Side-chain edits in a minibinder against a DUF3168 domain-containing protein

The target, a DUF3168 domain-containing protein: MPDPSVALQEAIFARLQAEVSCPVYDGAPMNADMPYVSIDREVSVNDSPISGRKREQRLLYLSVWSDAGGQAEVKRLNGEVIAALDERPLALEVGRAVSVRVIQSDAQRDADGITYQGSITVRVITTH

The starting binder, 83 residues long: SELEFLVAFGQSDDPVDLQRAYRIVKHFSREFGDPELEELVRQLAPAFDAGSDGDPGWAAEAQRVFRQLSALIARLLVERARQ

Predicted starting complex, target first:
Amino acid sequence: MPDPSVALQEAIFARLQAEVSCPVYDGAPMNADMPYVSIDREVSVNDSPISGRKREQRLLYLSVWSDAGGQAEVKRLNGEVIAALDERPLALEVGRAVSVRVIQSDAQRDADGITYQGSITVRVITTH
Amino acid sequence: SELEFLVAFGQSDDPVDLQRAYRIVKHFSREFGDPELEELVRQLAPAFDAGSDGDPGWAAEAQRVFRQLSALIARLLVERARQ
Repeated sequence: MPDPSVALQEAIFARLQAEVSCPVYDGAPMNADMPYVSIDREVSVNDSPISGRKREQRLLYLSVWSDAGGQAEVKRLNGEVIAALDERPLALEVGRAVSVRVIQSDAQRDADGITYQGSITVRVITTH
Repeated sequence: SELEFLVAFGQSDDPVDLQRAYRIVKHFSREFGDPELEELVRQLAPAFDAGSDGDPGWAAEAQRVFRQLSALIARLLVERARQ
């Protein structure tokens, strides 16, 4: 059974693009105008039983970028990302997303003194 | 200050710092609306398209333009403070 990582990326992208009120990128260009959401990376851990379908816990790291002069915009957009994903069914073209849960979010000011970065970690359990 | 950050980040060899400098000049461009500033930022923008930081001489060219931008922004800040 093919690995679902690409299908998961595409499903997350499509969901966020449909439900978040700013642009969403898989690999934002360095010159992207803010605000936006970027899908940054996935870390996968094999959790498969000895027999049966493969099961993996995946951590997806998302960022919200804002330069609106305070934390209000980045926090609002974090909330939109959480509402789009947390505990909601997510159909994949390959494999299944058994669980989708936002397990951490924060917002902080970047070293440039003007940008705010929201960080959101999504735990997805997949089978295939 | 944002100008001090621009000066420091804009002369770094680190692509992350140069991206920070780019964000700062875009911020100043929006704040001032100065045509010369807008033109310099427009000239710089292609250097920050995806994958451009792999080009030979990319950092040096960016640093050169950031020196011009820093000087212009410093003058604009002085002009604003005198009003």

The site lies mostly on target loops. One stretch carries Met30, Asn31, Asp33 and Met34, another runs from Asp110 through Ala111, Asp112 and Ile114 to Thr115, and Asp67 also takes part. Helix 1 of the starting binder meets the second stretch, helix 3 meets the first, and helix 2 spans both. None of these binders has been made or assayed, so every structure and outcome is a prediction. Each design is compared with the current lead, initially the starting binder.

1. What does p.Glu2Pro + p.Asp53Pro do? The design underperforms in silico. In the current lead, Glu2 of helix 1 rests against target Ile114, and Asp53 of helix 3 against target Met30. The variant cannot be placed reliably on the target. Proline restricts the backbone and may disturb either position, but the effects of the edits cannot be separated.

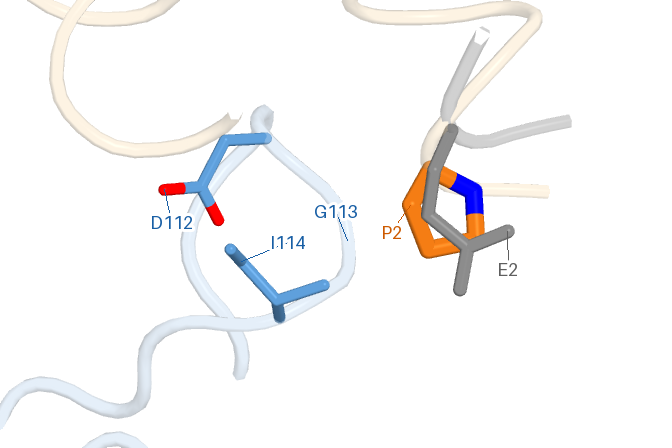
The p.Glu2Pro edit beside target Asp112, Gly113 and Ile114, with the old side chain gray, the new one orange and target residues blue. These views use one predicted model apiece and draw its polar contacts as dashes; the description keeps to bonds found in a majority of the models.

2. How does p.His27Ile fare in helix 2? It underperforms in silico. Binder His27 lies against target Ile114, and with isoleucine there the model settles on no clear binding arrangement. Although isoleucine is hydrophobic like its would-be partner, its branched shape may fit less well than a flat ring.

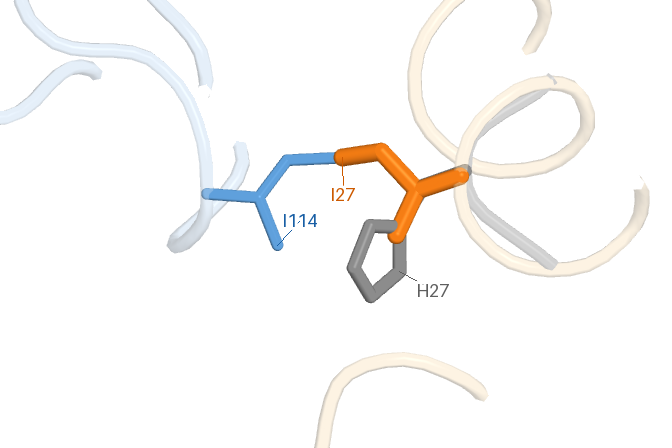
The p.His27Ile variant laid onto the earlier design's pose, beside target Ile114.

3. What follows from p.Asp49Pro in helix 3? In silico, this design underperforms the current lead. Binder Asp49 hydrogen-bonds to target Asn31, whereas the variant's placement is uncertain. Proline lacks both the carboxylate and a backbone amide hydrogen, so the cost could come from the lost bond, a distorted helix or both.

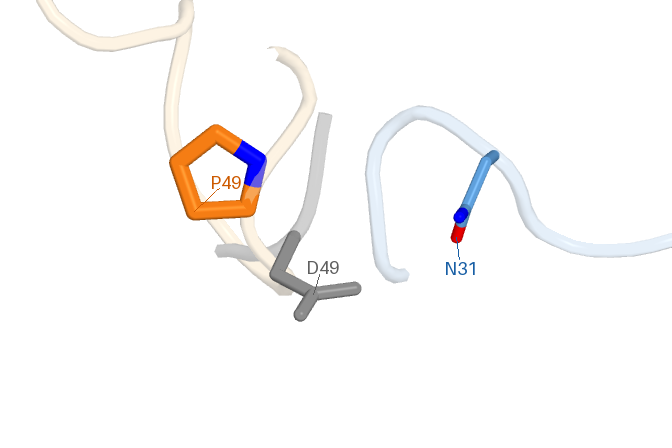
The p.Asp49Pro edit beside target Asn31.

4. And p.Phe48Ser, one position earlier? Serine underperforms phenylalanine in silico. Binder Phe48 nestles against target Met30 and Asn31, and its backbone hydrogen-bonds to theirs. No trustworthy complex emerges after the edit, plausibly because a small polar side chain cannot cover the surface that the ring does.

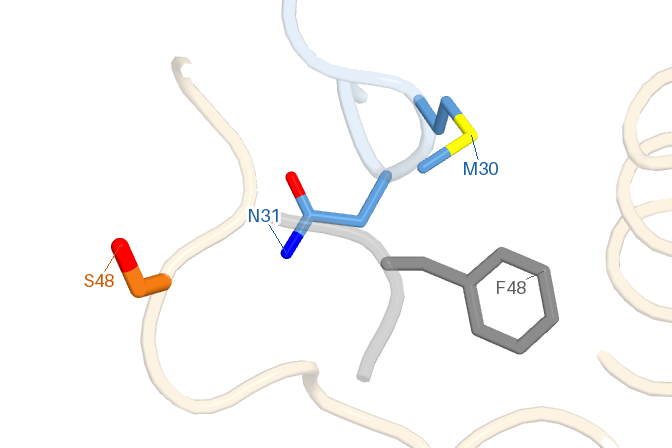
The p.Phe48Ser variant overlaid on the earlier pose, with target Met30 and Asn31.

5. What happens with p.Tyr22Trp in helix 2? The variant underperforms in silico. Binder Tyr22 leans on target Asn31, and the tryptophan design has no dependable docking geometry. The larger indole may be hard to accommodate beside this polar loop residue.

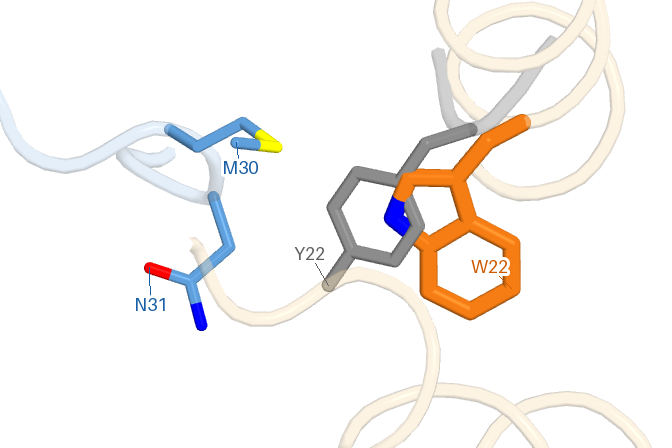
The p.Tyr22Trp edit near target Met30 and Asn31.

6. How does helix 3 take p.Asp53Trp? This design underperforms in silico, leaving the starting binder as the current lead. Binder Asp53 touches target Met30. Aromatic rings often pair well with methionine, but the variant's position is too uncertain to show such a pairing, and the contacts leave the result unexplained.

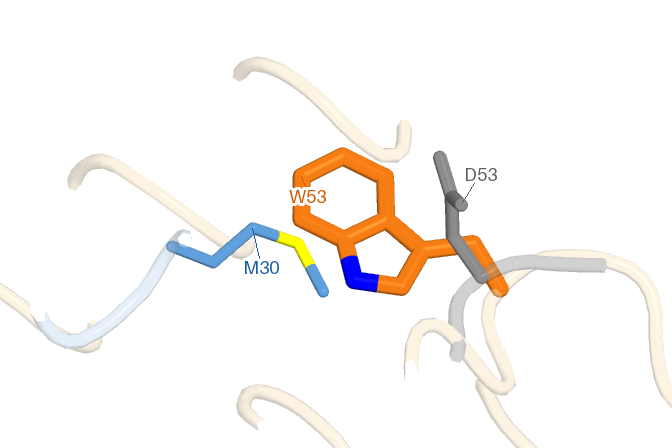
The p.Asp53Trp edit next to target Met30.

7. What about p.Tyr22Asn in helix 2? It outperforms the starting binder in silico and becomes the current lead. Where tyrosine simply rests on target Asn31, binder Asn22 forms a hydrogen bond. Elsewhere in the binder, Lys26 gains a hydrogen bond to target Asn31, Ser52 gains one to the backbone of target Met30, and Trp58 settles against that methionine. The backbone hydrogen bonds from binder Ala45 and Phe48 to this loop disappear. Taken with the tryptophan result, this suggests that a small polar side chain suits position 22 better than a ring.

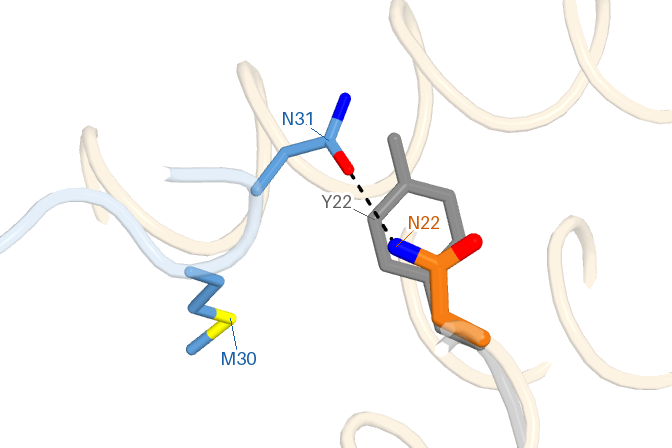
The p.Tyr22Asn edit with target Met30 and Asn31.

8. Where does p.Ser52Asp, in helix 3, leave the binder? It underperforms in silico by a wide margin. Binder Ser52 hydrogen-bonds to the backbone of target Met30, and the aspartate variant finds no convincing placement. A hydroxyl can donate a hydrogen bond while a charged carboxylate cannot, which may account for the loss.

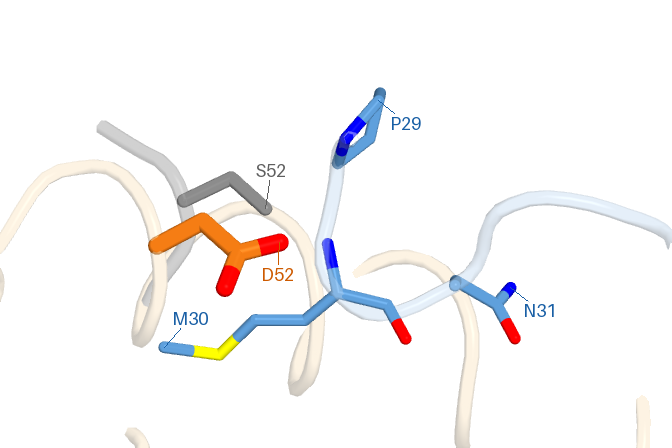
The p.Ser52Asp variant set onto the earlier pose, with target Pro29, Met30 and Asn31.

9. What comes of p.Ala45Met + p.Phe48Ile, both in helix 3? Together they underperform heavily in silico. Binder Ala45 only grazes target Asn31, while Phe48 still lies against target Met30 and Asn31. The variant's contacts cannot be read reliably. Crowding at position 45 and removal of the ring at 48 are both plausible causes.

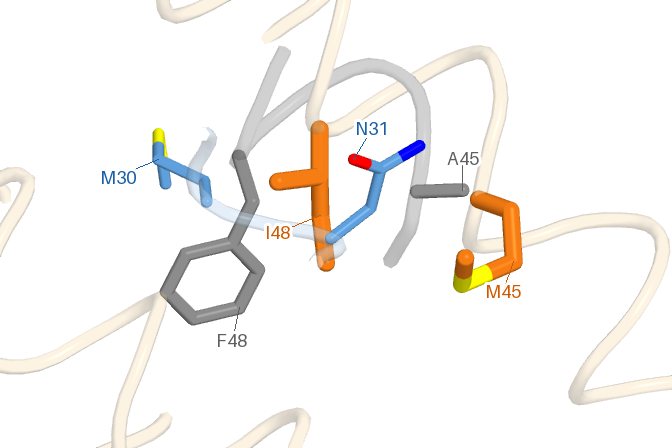
The p.Ala45Met + p.Phe48Ile edits beside target Met30 and Asn31.

10. How does p.Arg20Leu in helix 2 compare? In silico it greatly underperforms the current lead. Binder Arg20 forms a salt bridge with target Asp110 and lies along Ala111 and Asp112. Leucine yields no well-defined complex, probably because it offers hydrocarbon bulk without the reach and positive charge that suit this acidic loop.

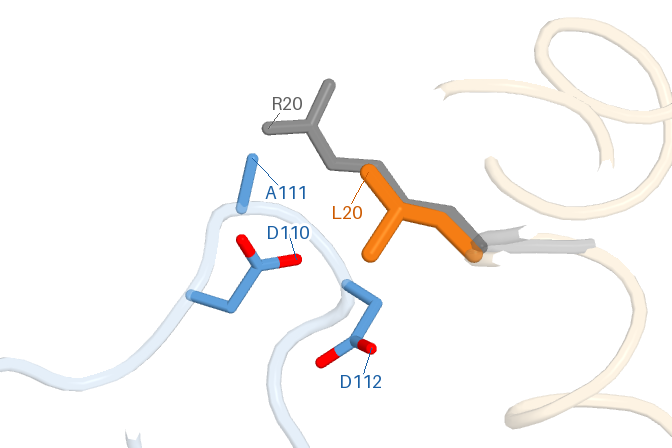
The p.Arg20Leu variant laid onto the earlier pose, with target Asp110, Ala111 and Asp112.

11. What does p.Arg23Glu do, a turn along the same helix? The design underperforms severely in silico. Binder Arg23 makes salt bridges with target Asp110 and Asp112 and contacts target Met34 and Thr115. The model cannot place the variant with assurance. Glutamate would be expected to turn attraction to those aspartates into repulsion.

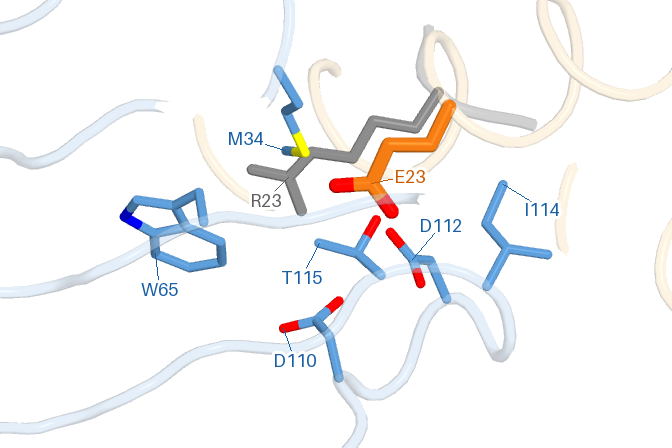
The p.Arg23Glu variant overlaid on the earlier pose, with target Met34, Trp65, Asp110, Asp112, Ile114 and Thr115.

12. What is the effect of p.Phe5Lys in helix 1? The design outperforms in silico by a wide margin and becomes the current lead, retaining Asn22. Binder Phe5 only brushes target Ala111 and Asp112. Lys5 sits near target Arg109, a like charge, so the contacts do not explain the gain. Lysine might suit the loop's overall acidity, or tolerate solvent better than a little-used ring, but both ideas are conjecture.

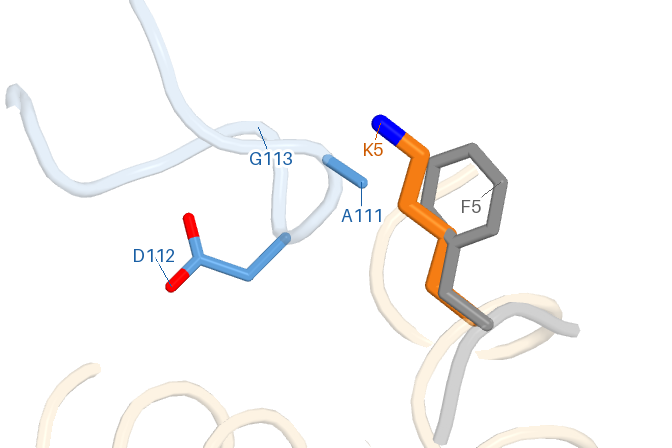
The p.Phe5Lys edit near target Ala111, Asp112 and Gly113.

13. How does p.Glu2Asp + p.Arg20Glu turn out? This pair underperforms sharply in silico. In the current lead, Glu2 touches target Ile114, while Arg20 pairs with target Asp110 and contacts Ala111 and Asp112. No reliable arrangement is found for the variant. Given the leucine result, charge reversal at position 20 is a likely contributor, although neither edit is tried alone.

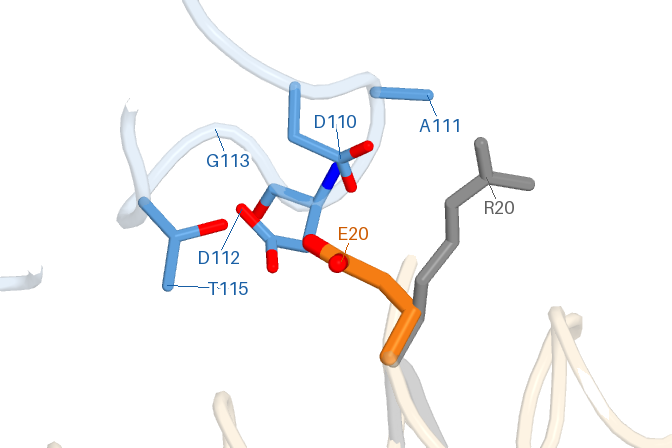
The p.Arg20Glu edit, with the variant set onto the earlier pose, beside target Asp110, Ala111, Asp112, Gly113 and Thr115.

14. And p.Phe9His, in helix 1? Histidine underperforms by a large margin in silico. Binder Phe9 sits against target Ala111, whereas His9 makes only glancing contact with Ala111 and Asp112. The smaller, more polar ring probably covers the alanine's methyl group less well.

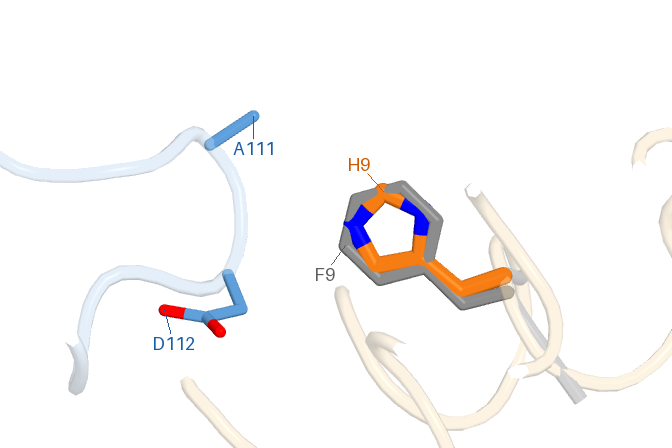
The p.Phe9His edit beside target Ala111 and Asp112.

15. What results from p.Glu2Leu + p.Leu69Ala? The combination outperforms in silico, and both edits join Lys5 and Asn22 in the current lead. Binder Leu2 contacts target Ile114, as Glu2 does, while binder Ile24 loses its contact with that residue. Position 69, in helix 4, has no persistent target contact before or after. Leucine seems a better hydrophobic partner for isoleucine, but an effect of Ala69 within the binder is possible, so the credit stays with the pair.

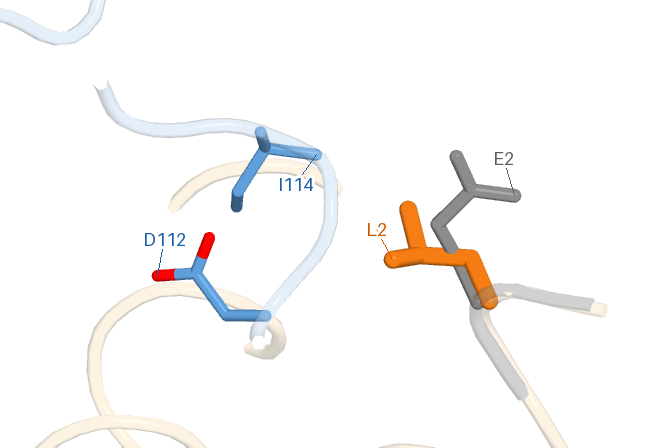
The p.Glu2Leu edit with target Asp112 and Ile114.

16. How does p.Arg23Lys fare in helix 2? It underperforms in silico, so arginine stays. Binder Lys23 keeps the contact with target Met34 but loses the salt bridges to target Asp110 and Asp112. Positive charge alone appears insufficient here, perhaps because arginine's longer side chain and broad guanidinium group can span both carboxylates.

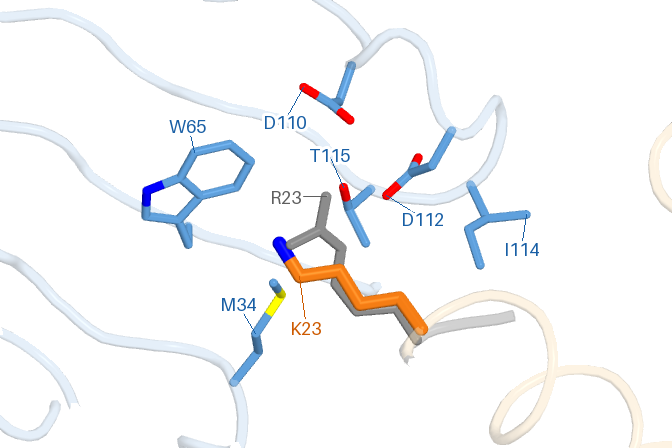
The p.Arg23Lys edit among target Met34, Trp65, Asp110, Asp112, Ile114 and Thr115.

The best design overall is design 15, which carries p.Glu2Leu + p.Phe5Lys + p.Tyr22Asn + p.Leu69Ala. It far outperforms the starting binder in silico, and its interface is predicted with confidence.

Its sequence: SLLEKLVAFGQSDDPVDLQRANRIVKHFSREFGDPELEELVRQLAPAFDAGSDGDPGWAAEAQRVFRQASALIARLLVERARQ

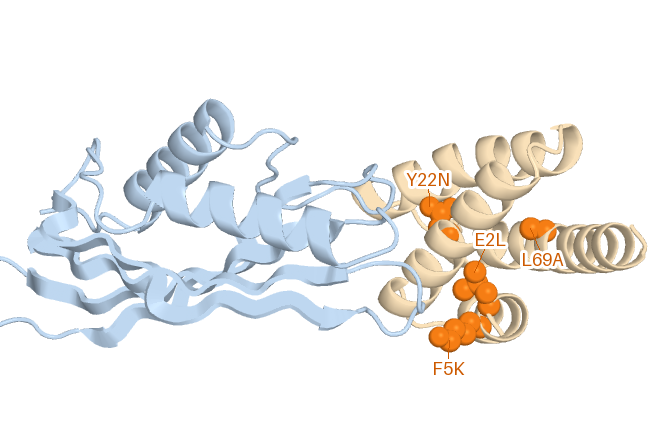
The whole final complex, with the target pale blue, the binder pale orange and side chains that differ from the start as orange spheres.

What, then, does this target want from a binder? The predictions favor arginines on helix 2 facing its acidic residues: binder Arg20 at target Asp110, and Arg23 at Asp110 and Asp112. Binder Arg30 also pairs with target Asp67, though no edit tests it. Around these charges, they favor close-fitting nonpolar or ring-shaped side chains, with binder Phe9 on target Ala111, Leu2 and His27 on target Ile114, and the untested Ile24 on target Asp112.

At the other loop, the modelled interface surrounds target Met30 with binder Gln19, Phe48 and Trp58, while Ser52 hydrogen-bonds to its backbone. The predictions also prefer asparagine to the aromatic residues tried at binder position 22, and lysine to phenylalanine at position 5, although neither is among the final design's main contacts.

They disfavor replacing Arg20 or Arg23, even with lysine at 23, as well as aspartate at 52, histidine at 9, tryptophan at 53, removal of the rings at 27 and 48, and the prolines tried in the helices that face the target.